# Fitting a minibinder to 6-carboxy-5,6,7,8-tetrahydropterin synthase

How can a small protein grip a surface that offers so little hydrocarbon? This site on bacterial 6-carboxy-5,6,7,8-tetrahydropterin synthase consists largely of small, polar and charged residues, including histidines. Water suits such a surface well, so a binder must compensate for the water it displaces.

The target sequence: MFRITKEFHFSASHRLTTLPADHQCGRLHGHNYVVEVELSAATLNSHGFVRDYHELAPLKSYIDESFDHRHLNEVLGHDQVTAECLAKHFYDWCKDRLPETSAVRVSETPKTWAEYRP

The 67-residue starting binder: MSREKKIKKLNRMFDFIKKLDDPDMKLETVFEAVDFAKKSGVKLTKEQKEIILKVAGEKGYEKLINQ

The two are predicted to dock like this:
Amino acid sequence: MFRITKEFHFSASHRLTTLPADHQCGRLHGHNYVVEVELSAATLNSHGFVRDYHELAPLKSYIDESFDHRHLNEVLGHDQVTAECLAKHFYDWCKDRLPETSAVRVSETPKTWAEYRP
Amino acid sequence: MSREKKIKKLNRMFDFIKKLDDPDMKLETVFEAVDFAKKSGVKLTKEQKEIILKVAGEKGYEKLINQ
């Protein structure tokens, strides 16, 4: 099994509406997100790739135009805006366009990661 | 990216700064916005410079704008 990964970065705010009222969750909170996309294949193409990294450019454009410096609750149209929910969101977006997509991981802090792997 | 899109992105970064609660993230985004303006050849507006001063203080403003 061959695997490749690529990281994408954006900054965004969100509000976690399910947290207790005495948290600062009533305020917008911002994070510097990292999105890591994993592509996997049992065999390589004629150029020896799982997939050319340049073919991930549409994901970069999507993140830069729709997510970066925006409010996630508005972007997604709902309040399920945890790192876990984002990982699944980006997985579904990538899988529709890149069949080799095997997982997406999202980080809100340097030491914490959430992964969606079906 | 066109000059119009660069200006719109810069404006969006300052709108984002204004909405944040976290002072550390406000400051990080100010640095990012100033760097973006410099690399993009887009001039900061008077209002944007006022936001930078408020977030970064006098010494931070001097380092970002006057160097």

All structures and binding effects described here are predicted by computation, not measured. Each variant is built on and compared with the template, the best design so far. Residues belong to the binder unless marked as the target's.

## The helical face against the target's strands

What does F16Q do in helix 1?

Result: It is expected to hurt badly. F16 rests against target S11, A12, S13 and H69, whereas with glutamine the binder cannot be placed reliably. A flexible amide probably cannot replace the ring's broad surface.

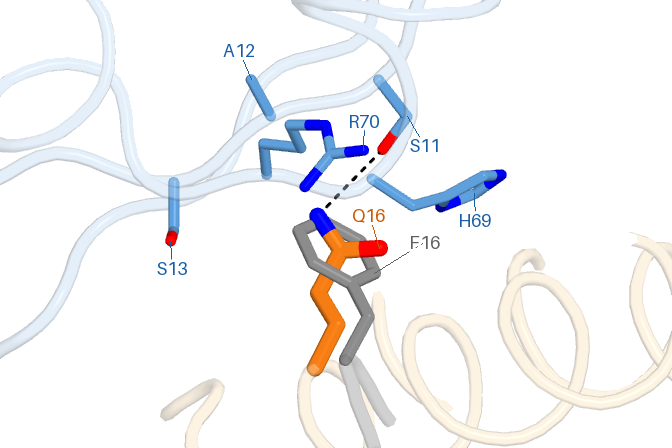
F16Q beside target S11, A12, S13 and H69, with the old side chain gray, the new one orange and target residues blue. Throughout, dashed lines are the polar contacts of just the one model drawn; some don't hold up in repeat predictions, and the text doesn't count them.

What follows from E28Q, which removes a charge in helix 2?

Result: This edit is expected to help, and it enters the template. Both side chains hydrogen-bond to target N32, but a neutral amide may cost less to withdraw from water. Elsewhere, L20 and D22 meet target H29, D21 forms a backbone hydrogen bond with target L28, and F16 leaves target S11.

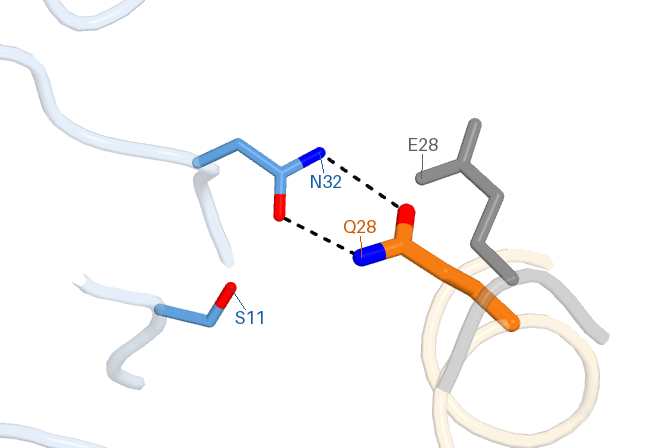
E28Q with target S11 and N32.

How does D24E/Q28F fare?

Result: The pair is expected to hurt greatly. Position 24 has no lasting target contact either way. F28 lies against target N32 without glutamine's hydrogen bond; M25 also reaches that residue, while D22 loses a bond to the backbone of target G30. The missing hydrogen bonds are a plausible cause, though neither edit is isolated.

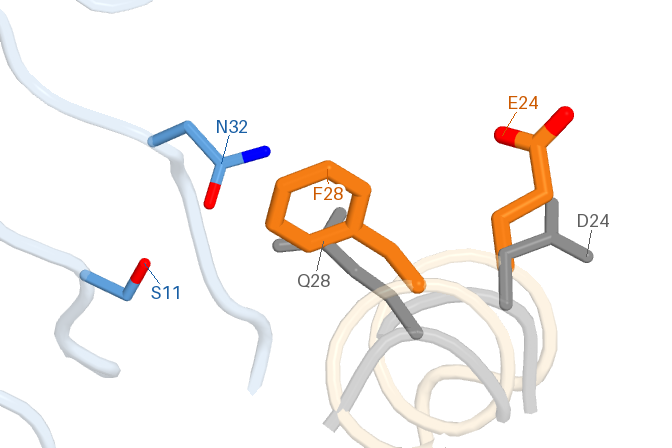
D24E/Q28F with target S11 and N32.

What about two new rings, F16W/M25H?

Result: Together they are expected to hurt severely. In the template, F16 covers target A12, S13, H69 and R70, and M25 covers target G30 and H31. The variant finds no dependable binding arrangement. Tryptophan's bulk, histidine's polarity or both could be responsible.

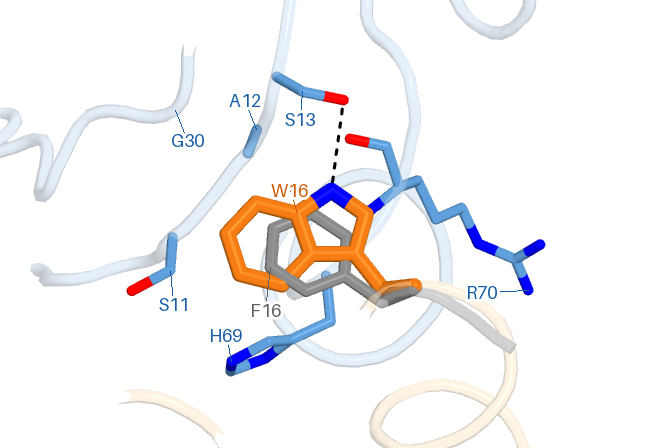
F16W among target A12, S13, H69 and R70.

Where does M25F/T29I lead?

Result: These edits are expected to help, and both are carried forward. F25 keeps methionine's contacts with target G30 and H31, while I29 settles against target H69, which threonine only grazed. Added nonpolar packing may outweigh the contacts lost by R12, L20 and D21 with target H69, H29 and L28, respectively. The credit belongs to the pair.

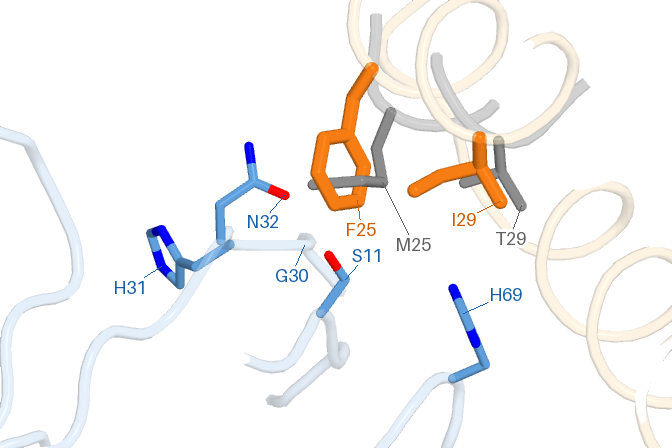
M25F/T29I with target G30, H31 and H69.

What happens with E32Y, a turn farther along the helix?

Result: It is expected to hurt a great deal. E32 only brushes target H69, while tyrosine leans on target N32. K9 gains a salt bridge to target D68, but I29 comes off target H69, suggesting that the new ring disturbs more useful packing than it supplies.

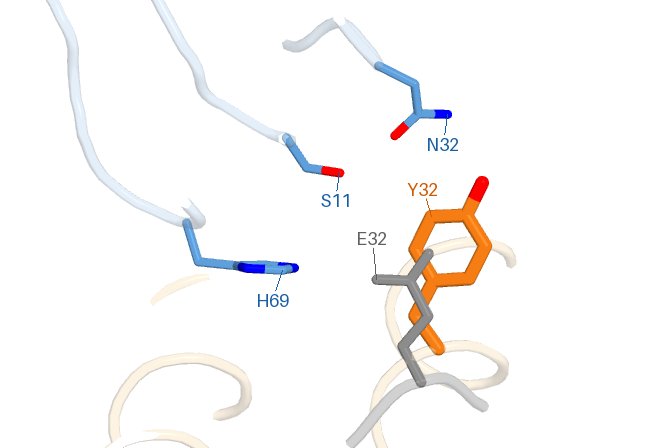
E32Y near target N32 and H69.

## The connecting loop and outlying positions

How does the template respond to D21E/F31V?

Result: The combination is expected to help and becomes the template. D21 skims target L28, and E21 skims both that residue and target R27. Neither residue at position 31 holds a target contact. K19 gains a salt bridge to target E74, but the edited residues' own contacts do not explain the improvement.

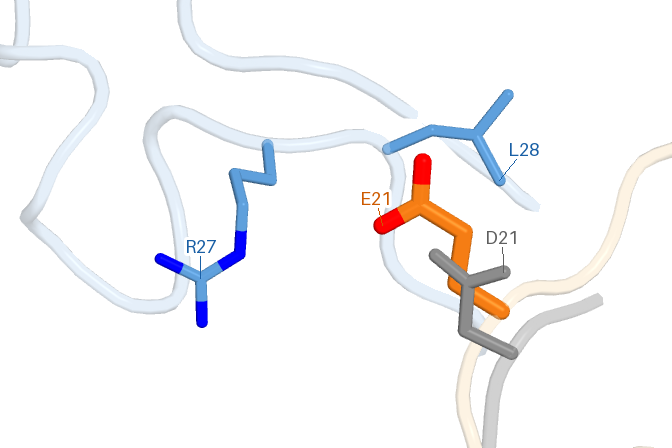
D21E beside target R27 and L28.

What does L20R do next door?

Result: Arginine is expected to hurt sharply. Leucine makes only glancing contact with target S13 and L28, yet replacing it leaves no trustworthy model of the complex. Such light contacts explain little; perhaps leucine supports the loop's shape.

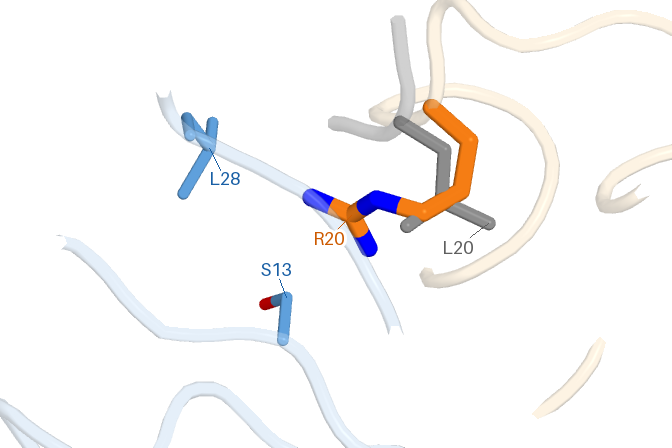
L20R with target S13 and L28.

What comes of reversing a charge in helix 4 with E62K?

Result: It is expected to make little difference, and the template stays. Neither side chain engages the target, which probably explains the indifference.

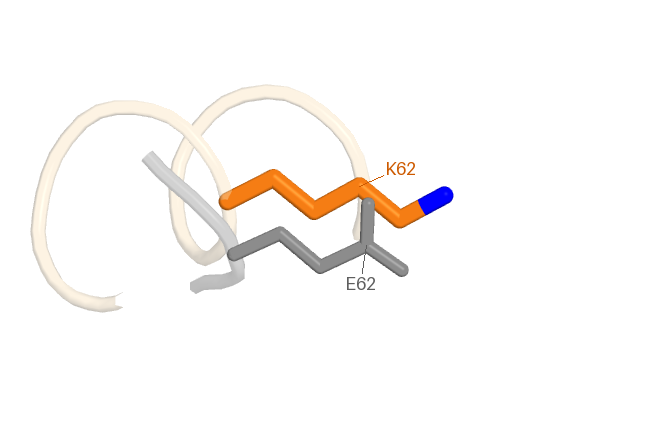
E62K, with no target residue near enough to draw.

## Side chains over the strands

How does Q28Y compare with the template?

Result: This edit is expected to hurt. Tyrosine presses against target N32 but gives up the hydrogen bond, as phenylalanine did. E32 gains a hydrogen bond to target H69, and the K19 salt bridge disappears. Target N32 seems to prefer a matching amide to a ring.

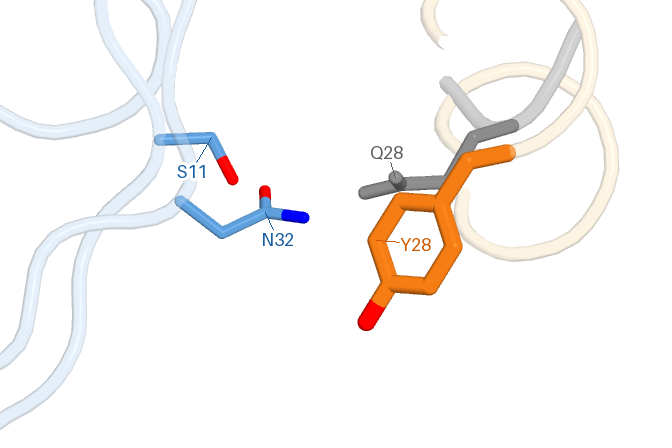
Q28Y beside target S11 and N32.

What is the effect of F16Y/E21L?

Result: Binding is expected to stay about the same, so neither edit is kept. Y16 preserves the ring's packing, extends it to target S11, and hydrogen-bonds to that serine and the backbone of target A12. L21, like glutamate, only grazes target R27 and L28. The new bonds may merely repay the cost of taking a hydroxyl out of water.

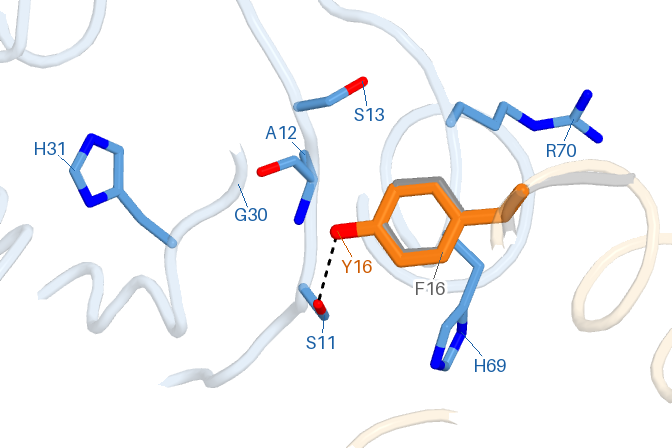
F16Y among target S11, A12, S13, H69 and R70.

And E21D/F25L?

Result: Little change is expected, and the template stands. L25 touches target G30 but no longer target H31, while D21 retains only faint contact with target L28. F16 trades target R70 for target S11. The K19 salt bridge is also lost, so it appears dispensable.

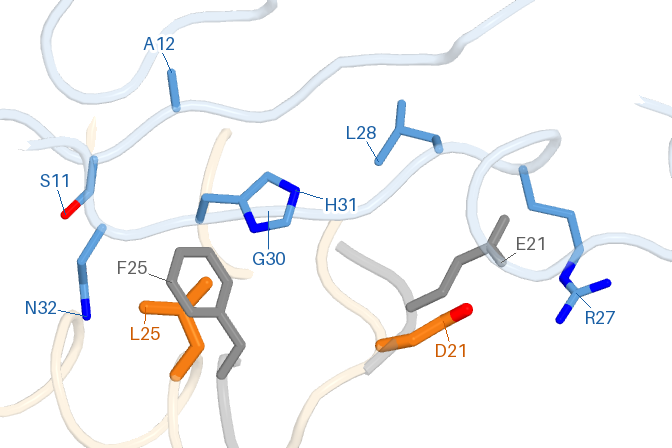
E21D/F25L with target R27, L28, G30 and H31.

What if two side chains shorten, as in F25T/Q28N?

Result: This is expected to hurt heavily. The template packs against target G30 and H31 and bonds to target N32, but the variant has no convincing placement. Threonine may cover too little surface, or asparagine's amide may fall short of its partner.

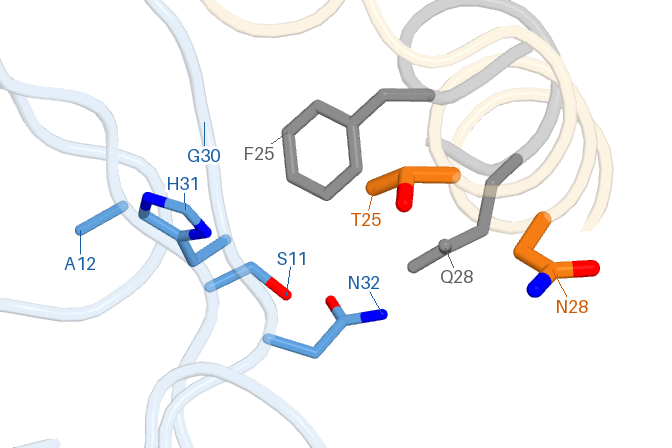
F25T/Q28N near target G30, H31 and N32.

## Across helix 1, the loop and helix 2

What does R12M/F25M bring?

Result: The pair is expected to hurt. M12 still lies against target R70 and avoids arginine's like-charge pairing, but loses the hydrogen bond to the backbone of target D68. M25 still meets target G30 and H31. Meanwhile K9 bonds to target H69, F16 shifts from target R70 to target S11, and the K19 bridge opens. Losing the backbone bond, the ring at 25 or both may explain the decline.

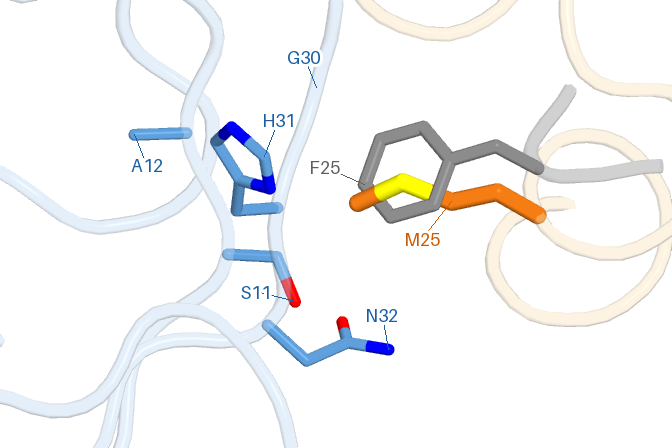
F25M with target G30 and H31.

How does the loop take L20K/E21A?

Result: These edits are expected to hurt considerably. Unlike the lightly touching leucine, K20 bonds through its backbone to target S13, rests on target H71 and takes over K19's salt bridge to target E74. A21 just brushes target L28, D22 gains target H29 and G30, and F25 gains target S11. These additions do not explain the loss, though a positive charge has again replaced L20.

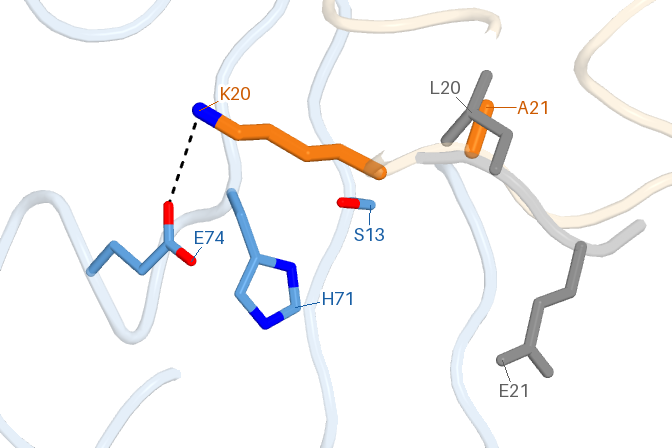
L20K/E21A with target S13, H71 and E74, the old binder overlaid on the new pose.

What happens with R12I/I29S?

Result: The variant is expected to hurt binding badly. I12 keeps contact with target R70 but cannot bond to the backbone of target D68, and S29 lets go of target H69. K9 pairs with target D68, and F16 and K19 reach target H71, apparently without making up the difference. Either edit could be responsible.

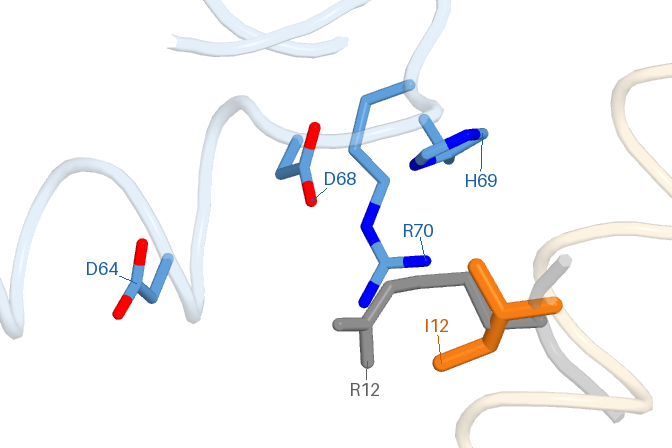
R12I near target D68, H69 and R70.

What does F25L do alone?

Result: It is expected to be roughly neutral and is not adopted. Leucine again keeps target G30 and loses target H31, with the same F16 shift and loss of the K19 bridge. A ring thus seems optional here, and the resemblance to E21D/F25L suggests that the choice of acid at 21 matters little.

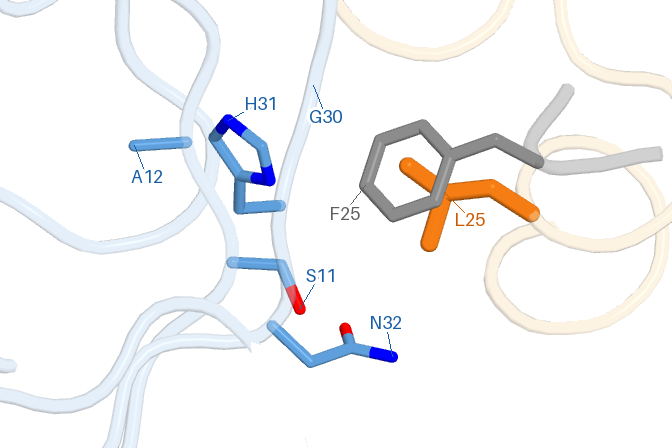
F25L beside target G30 and H31.

## The whole interface

The best design carries D21E/M25F/E28Q/T29I/F31V. It is predicted to be far better than the start, with a confidently modelled interface.

Its sequence: MSREKKIKKLNRMFDFIKKLEDPDFKLQIVVEAVDFAKKSGVKLTKEQKEIILKVAGEKGYEKLINQ

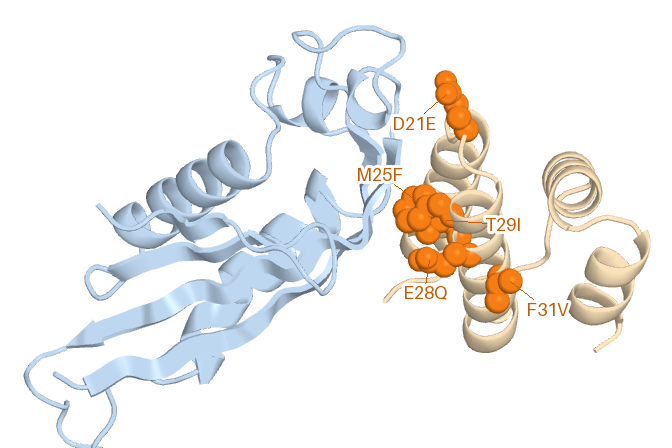
The final complex, with the target pale blue, the binder pale orange and side chains that differ from the start as orange spheres.

So what does this target want? The predictions favor phenylalanine or tyrosine at 16 over target A12, S13, H69 and R70, and phenylalanine or leucine at 25 against target G30. Nonpolar M13 and I29 meet target H69, although M13 is never varied. The favored polar partners are glutamine at 28 for target N32 and, judging only from paired edits, arginine at 12 for the backbone of target D68. K19's salt bridge to target E74 looks optional.

The predictions disfavor glutamine at 16, aromatic rings at 28, tyrosine at 32 and positive charge in place of L20. Tryptophan at 16 and small polar residues at 25 or 29 are also suspect, though seen only in pairs. Overall, they favor well-fitted nonpolar packing beside matched hydrogen bonds over simply adding contacts.